Engineer: The target is an HTH arsR-type domain-containing protein from Lactobacillaceae, possibly a single domain of it: MIMKTEMIDELEQIFKLLGNRTRLKIITLLREHTYNVKELVAALEMEQSAVSHQLKLLREAQLVQTTKRGRTVYYYLADSHILILLDNALIHMDHVRRHEECHD

The starting binder is a nanobody, numbered sequentially rather than by an antibody scheme: EVQLVESGGGVVQPGGSLRLSCAASGSISGDNVMAWYRQAPGKQRELVALINSRGSTASADSVKGRFTISRVNAKDTVYLQMNSLRPEDTALYYCYMFQLSTGVLASYWGQGTLVTVSS

The two are predicted to dock like this:
Amino acid sequence: MIMKTEMIDELEQIFKLLGNRTRLKIITLLREHTYNVKELVAALEMEQSAVSHQLKLLREAQLVQTTKRGRTVYYYLADSHILILLDNALIHMDHVRRHEECHD
Amino acid sequence: EVQLVESGGGVVQPGGSLRLSCAASGSISGDNVMAWYRQAPGKQRELVALINSRGSTASADSVKGRFTISRVNAKDTVYLQMNSLRPEDTALYYCYMFQLSTGVLASYWGQGTLVTVSS
């Protein structure tokens, strides 16, 4: 199976975005429910501008989308495949932890 | 592992009050978020209120001014004081915890406690 160069670049960008602790926290929260910025600020103990910046990066990469409820914008995960990716990564990490138990 | 056990649900008349409790036990980090969600029949689960380990809160617009979330960190317990209850508040209320510890991100759900507001 051959990936074209532009697909590799896009994939690299997605993994770079997922390789950030704050963005992983946001994605994990959005897995469970839709959130607006104020709710994410409270949950993450970050400045609103910093949270908004992270959400902008995720939305531009199409990892999150928005919907409007009244005057408030809510964020949600754009695609169930990101959840599957994260679940597989967590399963793999659990297998690694089981193998490392003997080394402690 | 964390276990969450809700209590305090019941049947109440419109305008009444209830206080929900959720006790957390197990491997609890000091950096966590606790929340209440609710799900009415035929509807999607929605956030009611959340509170972080330092006491900062957020509430859904539909309950603002009527519901107050609080916590006692020494007991790993979160409360939801529900005042001026309305029929539309009828739902199964779930306790939720999200742990923000370094290197571990985990979410936990309670079993739910039923709140019915009817005359």

How does it sit?

Analyst: All structures and binding effects here are model predictions, so experiments might show something different. CDR2 lies against target E39, A42 and E45, while CDR3 covers the target helix bearing K25, T28, L29 and E32. Framework residues Y37 and L47 meet the target loop at H33 and Y35.

Engineer: What does I28V+D31K+T57S do?

Analyst: Binder I28 has no lasting contact, D31 sits near the like-charged target E45, and T57 grazes target A42. The mutant is predicted to be tolerated, without gain, so the parent sequence stays. K31 rests against target E45, but removing the apparent repulsion brings no net benefit in this combination.

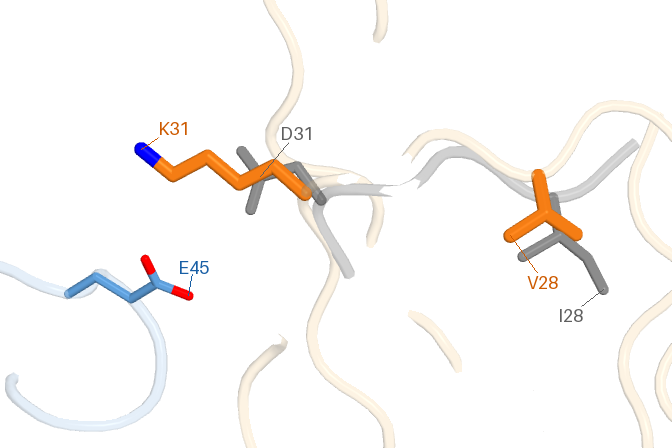
D31K and I28V are shown with target E45, with old side chains gray, new ones orange and target residues blue. Here and below, any dashes link polar atoms that lie close in one sampled model; the text counts only contacts that most of the models share.

Engineer: And L50M+S53N+S107Y?

Analyst: Binder L50 rests on target A42, S53 skims target E45, and S107 skims target T28 and E32. This mutant is expected to be a weaker binder and is dropped. No reliable pose emerges, though the larger side chains may crowd the interface.

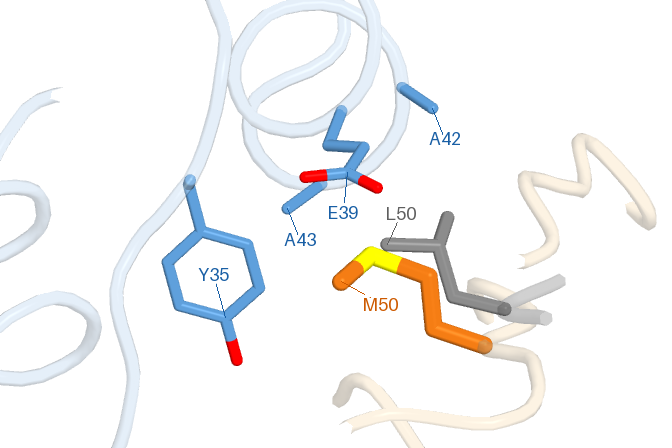
L50M is shown with target Y35, E39, A42 and A43.

Engineer: What about N52R+R54N?

Analyst: Binder N52 hydrogen-bonds to the target's E45 and A42 backbone, and R54 forms a salt bridge with that glutamate. The pair is predicted to be damaging. Its placement is uncertain, but arginine may be too long for the short-range bonds at 52.

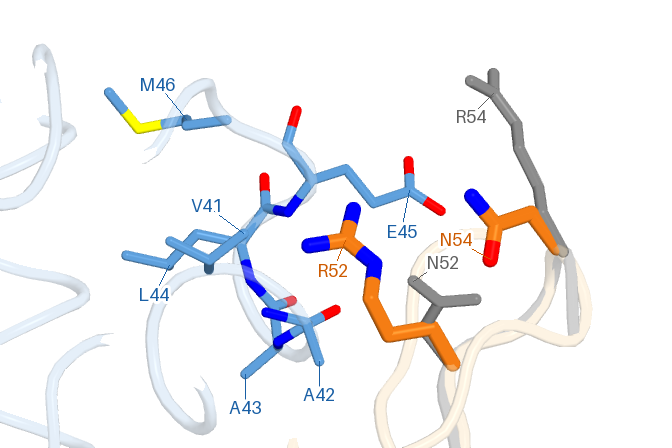
N52R+R54N is overlaid on the parent pose near target A42 and E45.

Engineer: How does R54K+L100R+L105D fare?

Analyst: Binder R54 pairs with target E45, and both leucines lean on target K25. A weaker binder is expected. There is no dependable structure, although R100 could be repelled by that lysine, and D105 gives up a nonpolar surface.

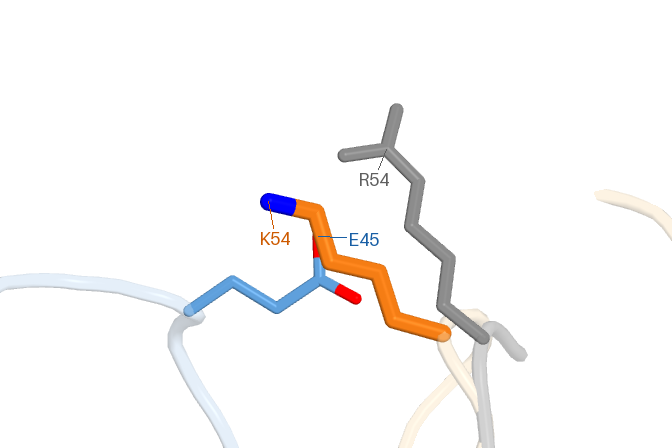
R54K is overlaid on the parent pose beside target E45.

Engineer: And N52K+S107H?

Analyst: Binder N52 bonds to target A42 and E45, while S107 only brushes the helix. These replacements are predicted to be damaging. The pose is unresolved; a long cation may again fit poorly at 52, but the histidine could also contribute.

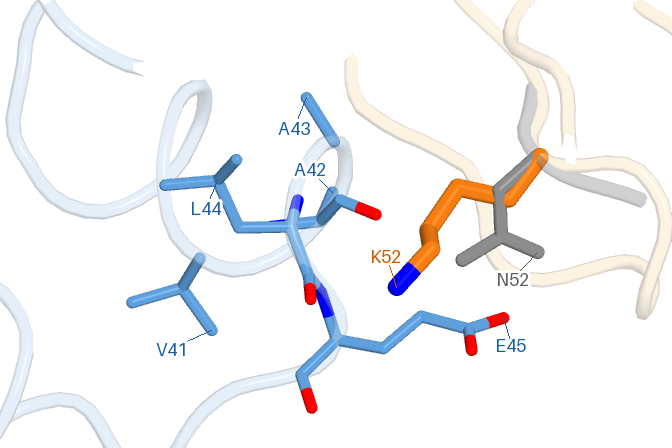
N52K is overlaid on the parent pose near target A42 and E45.

Engineer: What about R54K+L100D?

Analyst: Binder R54 has its salt bridge to target E45, and L100 touches target K25. The mutant is predicted to be advantageous and becomes the parent sequence. D100 forms salt bridges with target R21 and K25, so matching that basic patch is the likely gain. K54 keeps only packing against target E45, whose hydrogen bonding shifts from binder N52 to S53.

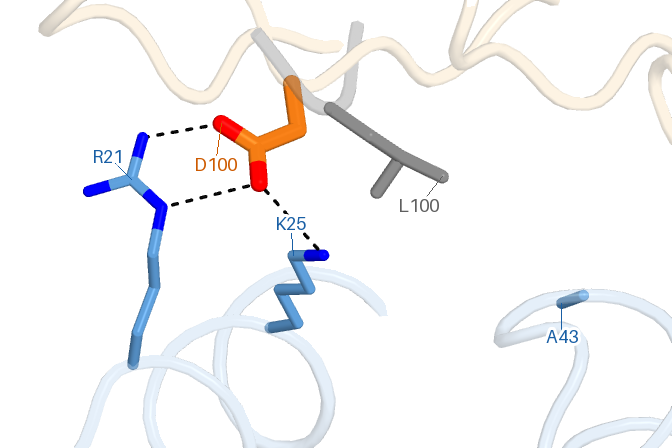
L100D is shown with target R21, K25 and A43.

Engineer: What does L50Y+A58Y+F98D do?

Analyst: Binder L50 and A58 lie on target E39, with L50 also on target A42, and F98 covers target K25, T28 and L29. This is expected to be a much weaker binder. No trustworthy pose is available, but burying a charge at 98 and adding two bulky rings could both be costly.

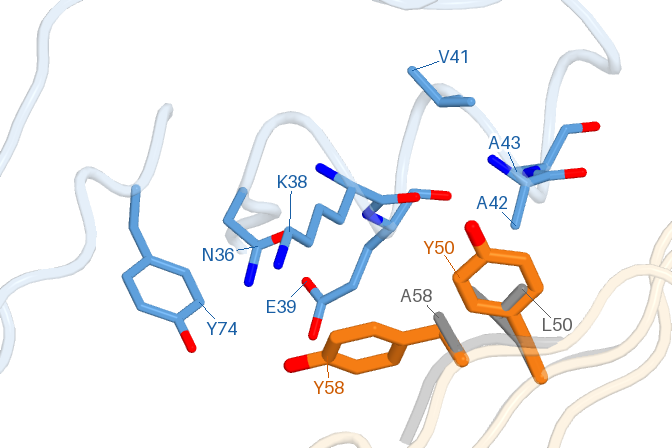
L50Y and A58Y are overlaid on the parent pose near target E39 and A42.

Engineer: And N52Y+G103R+L105F?

Analyst: Binder N52 bonds to the target's A42 backbone, G103 grazes target R21 and R97, and L105 rests on target L24 and K25. The combination is predicted to be severely damaging. Its geometry is uncertain; crowding by the rings or repulsion between arginines might be responsible.

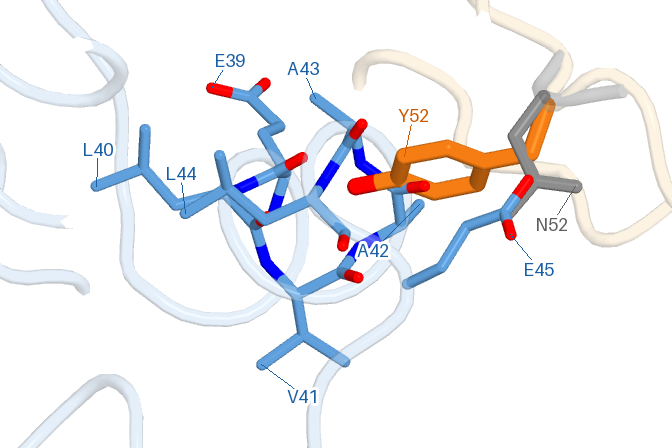
N52Y is overlaid on the parent pose near target A42 and E45.

Engineer: How about L50R+L105K?

Analyst: Binder L50 contacts target E39 and A42, and L105 contacts target L24 and K25. A far weaker binder is expected. It has no convincing placement, and both sites plausibly prefer nonpolar packing to a long, charged chain.

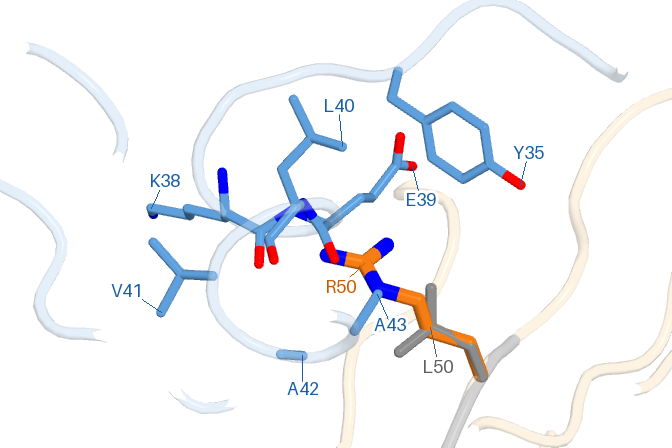
L50R is overlaid on the parent pose near target E39, A42 and A43.

Engineer: What comes of L50V+T57S+F98L?

Analyst: Binder L50 sits on target E39 and A42, T57 skims that alanine, and F98 covers target K25, T28 and L29. The mutant is expected to be a stronger binder and is carried forward. V50 meets target E39 and A43, L98 keeps the helix contacts, and S57 remains peripheral. Binder D61 gains a hydrogen bond to target Y74, while W109 loses one to target E32. Smaller hydrophobic residues may let the surfaces settle together, though no replacement is isolated.

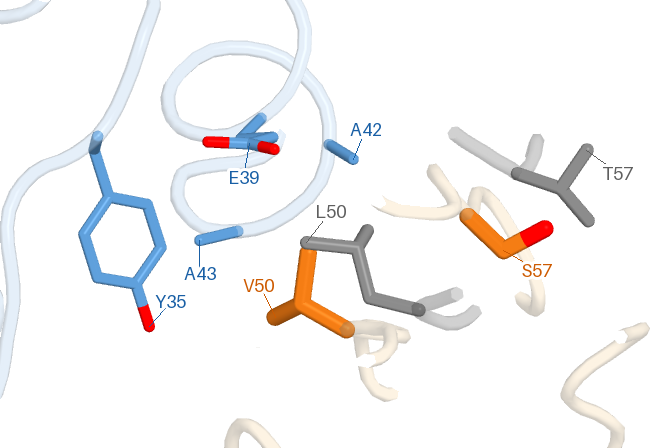
L50V and T57S are shown with target Y35, E39, A42 and A43.

Engineer: And S57P+D100L?

Analyst: Binder S57 brushes target A42, and D100 pairs with target R21 and K25. The change is predicted to be damaging. L100 touches target R21 but loses both salt bridges, which probably explains the decline, although proline could also strain the backbone.

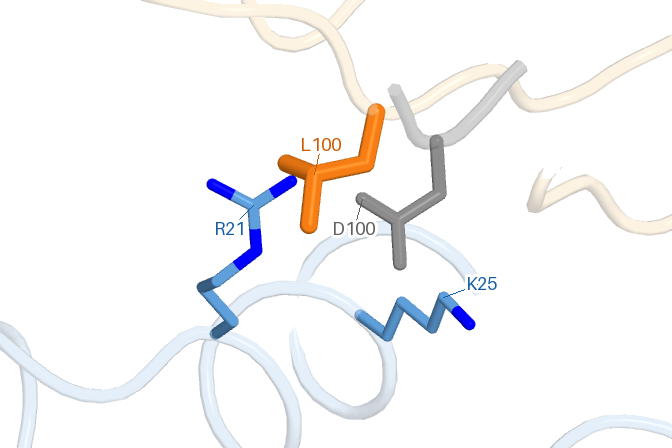
D100L is shown with target R21 and K25.

Engineer: What about T102P?

Analyst: Binder T102 makes no consistent contact. The replacement is predicted to be advantageous and joins the parent sequence. P102 only grazes target R21; elsewhere, binder K54 gains a salt bridge to target E45 as S53 loses its backbone bond there. The contacts hardly explain the gain, but proline may stiffen CDR3 in a useful shape.

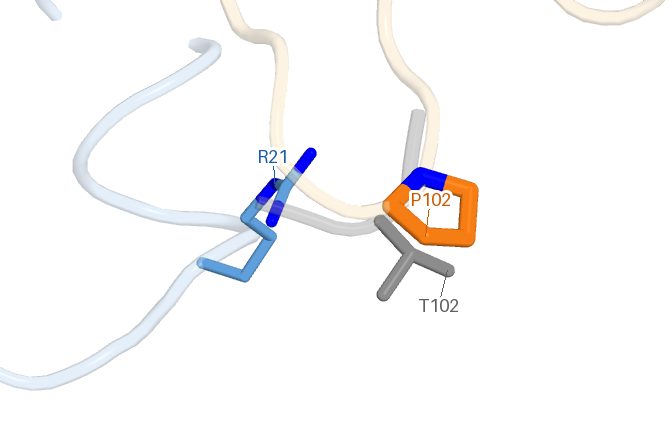
T102P is shown with target R21.

Engineer: How does A58Q+L98V fare?

Analyst: Binder A58 lies against target E39, and L98 against target K25, T28 and L29. This mutant is expected to be a much weaker binder. The pose is unreliable, but valine may be too short to reach the helix, or glutamine too large at 58.

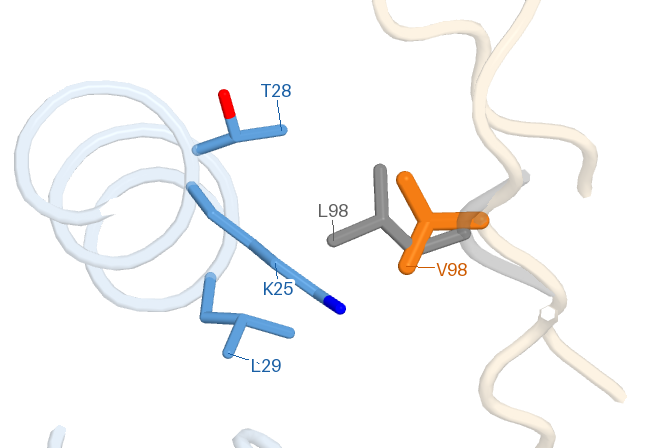
L98V is overlaid on the parent pose near target K25, T28 and L29.

Engineer: And L98H+D100F+L105I?

Analyst: Binder L98 covers the helix, D100 bridges target R21 and K25, and L105 touches target L24. The set is predicted to be highly damaging. No clear arrangement emerges; losing the acid while making 98 more polar is a plausible cause.

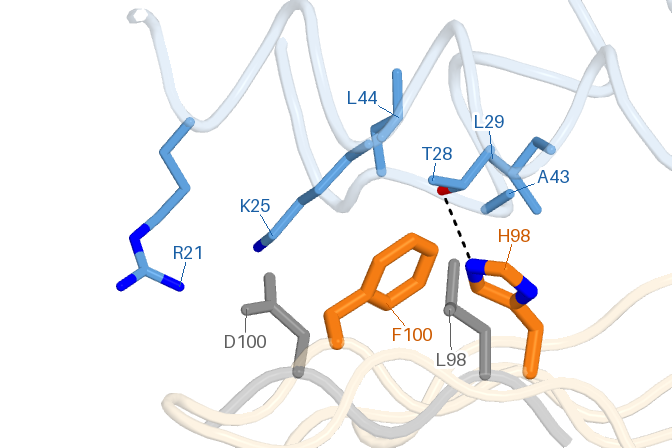
D100F and L98H are shown with target R21, K25, T28 and L29.

Engineer: What does N52S+Q99N+S107T do?

Analyst: Binder N52 bonds to the target's A42 backbone and touches its E45, Q99 has no stable contact, and S107 skims target T28 and E32. A stronger binder is expected, and it becomes the parent sequence. S52 hydrogen-bonds to target E45, binder S56 takes over the bond to target A42, and binder D31 pairs with target K25. Target E45 trades its S53 hydrogen bond and K54 salt bridge for a backbone bond with binder K54. The small serine may permit this rearrangement, though N99 and T107, with little or no contact, could act indirectly.

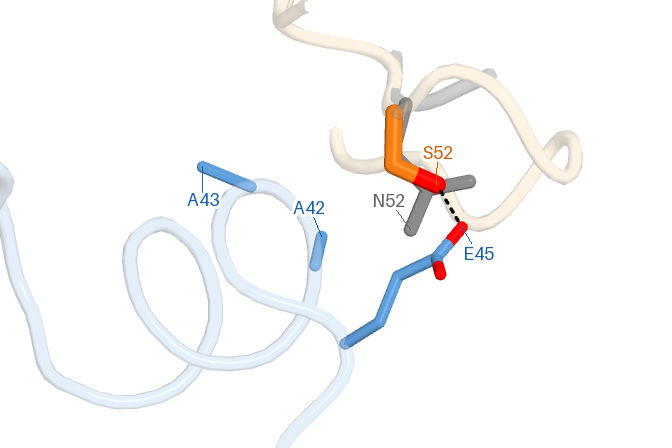
N52S is shown with target A42, A43 and E45.

Engineer: What about S53H+L98N?

Analyst: Binder S53 lightly touches target E45, and L98 presses on target K25, T28 and L29. The pair is predicted to be strongly damaging. H53 stays marginal, while N98 scarcely reaches the helix and binder L105 loses target K25. That suggests lost hydrophobic packing is the main cost.

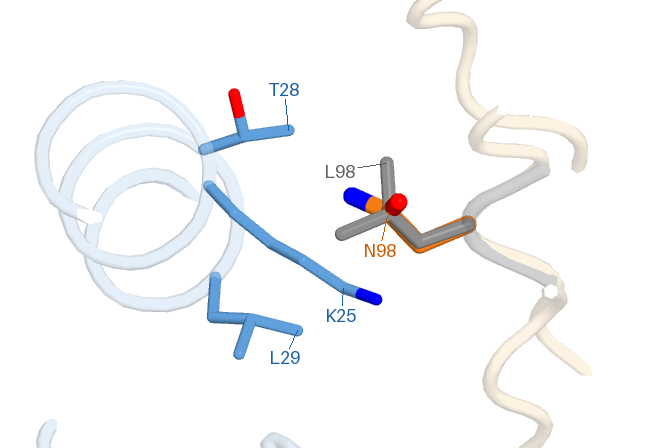
L98N is shown with target K25, T28 and L29.

Engineer: And L98I+L105G?

Analyst: Together these binder leucines cover target L24, K25, T28 and L29. The mutant is expected to be a far weaker binder. Its placement is doubtful, but glycine removes a packing side chain, and isoleucine's earlier branch may fit badly.

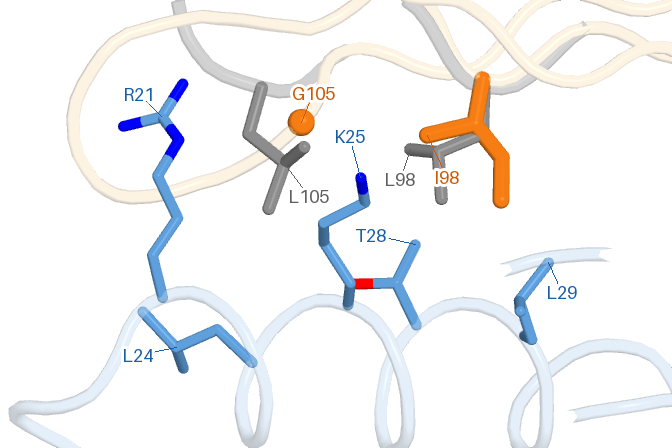
L98I+L105G is overlaid on the parent pose near target L24, K25, T28 and L29.

Engineer: How about K54R?

Analyst: Binder K54 rests against target E45 and shares a backbone hydrogen bond with it. The replacement is predicted to be tolerated, with essentially no change, so the parent sequence keeps lysine. R54 retains those contacts and adds a salt bridge, which perhaps earns little because water competes for the charges.

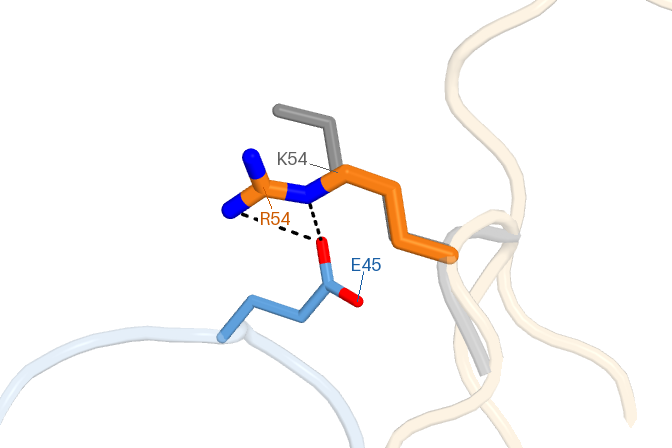
K54R is shown with target E45.

Engineer: Which design is best overall?

Analyst: It carries L50V+N52S+R54K+T57S+F98L+Q99N+L100D+T102P+S107T, has a confidently modelled interface, and is expected to be a much stronger binder than the start: EVQLVESGGGVVQPGGSLRLSCAASGSISGDNVMAWYRQAPGKQRELVAVISSKGSSASADSVKGRFTISRVNAKDTVYLQMNSLRPEDTALYYCYMLNDSPGVLATYWGQGTLVTVSS

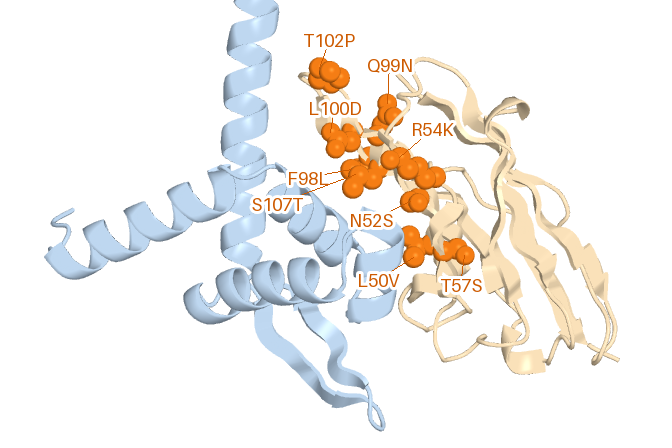
The final complex shows the target in pale blue and the binder in pale orange, with changed side chains as orange spheres.

Engineer: What does this target want from a binder?

Analyst: The predictions favor an acid at binder position 100 facing target R21 and K25, leucines at 98 and 105 against the same helix, and proline at 102. Around target E39, A42, A43 and E45, they favor compact binder residues: valine at 50, serine at 52 and alanine at 58, with either lysine or arginine at 54. Framework Y37 and L47 cover target H33 and Y35, though neither is varied.

The predictions argue against long or bulky residues at binder positions 50, 52 and 58, polar or beta-branched ones at 98, losing the acid at 100, and charge or glycine at 105. Those warnings come from combined replacements, so each position's share remains an inference.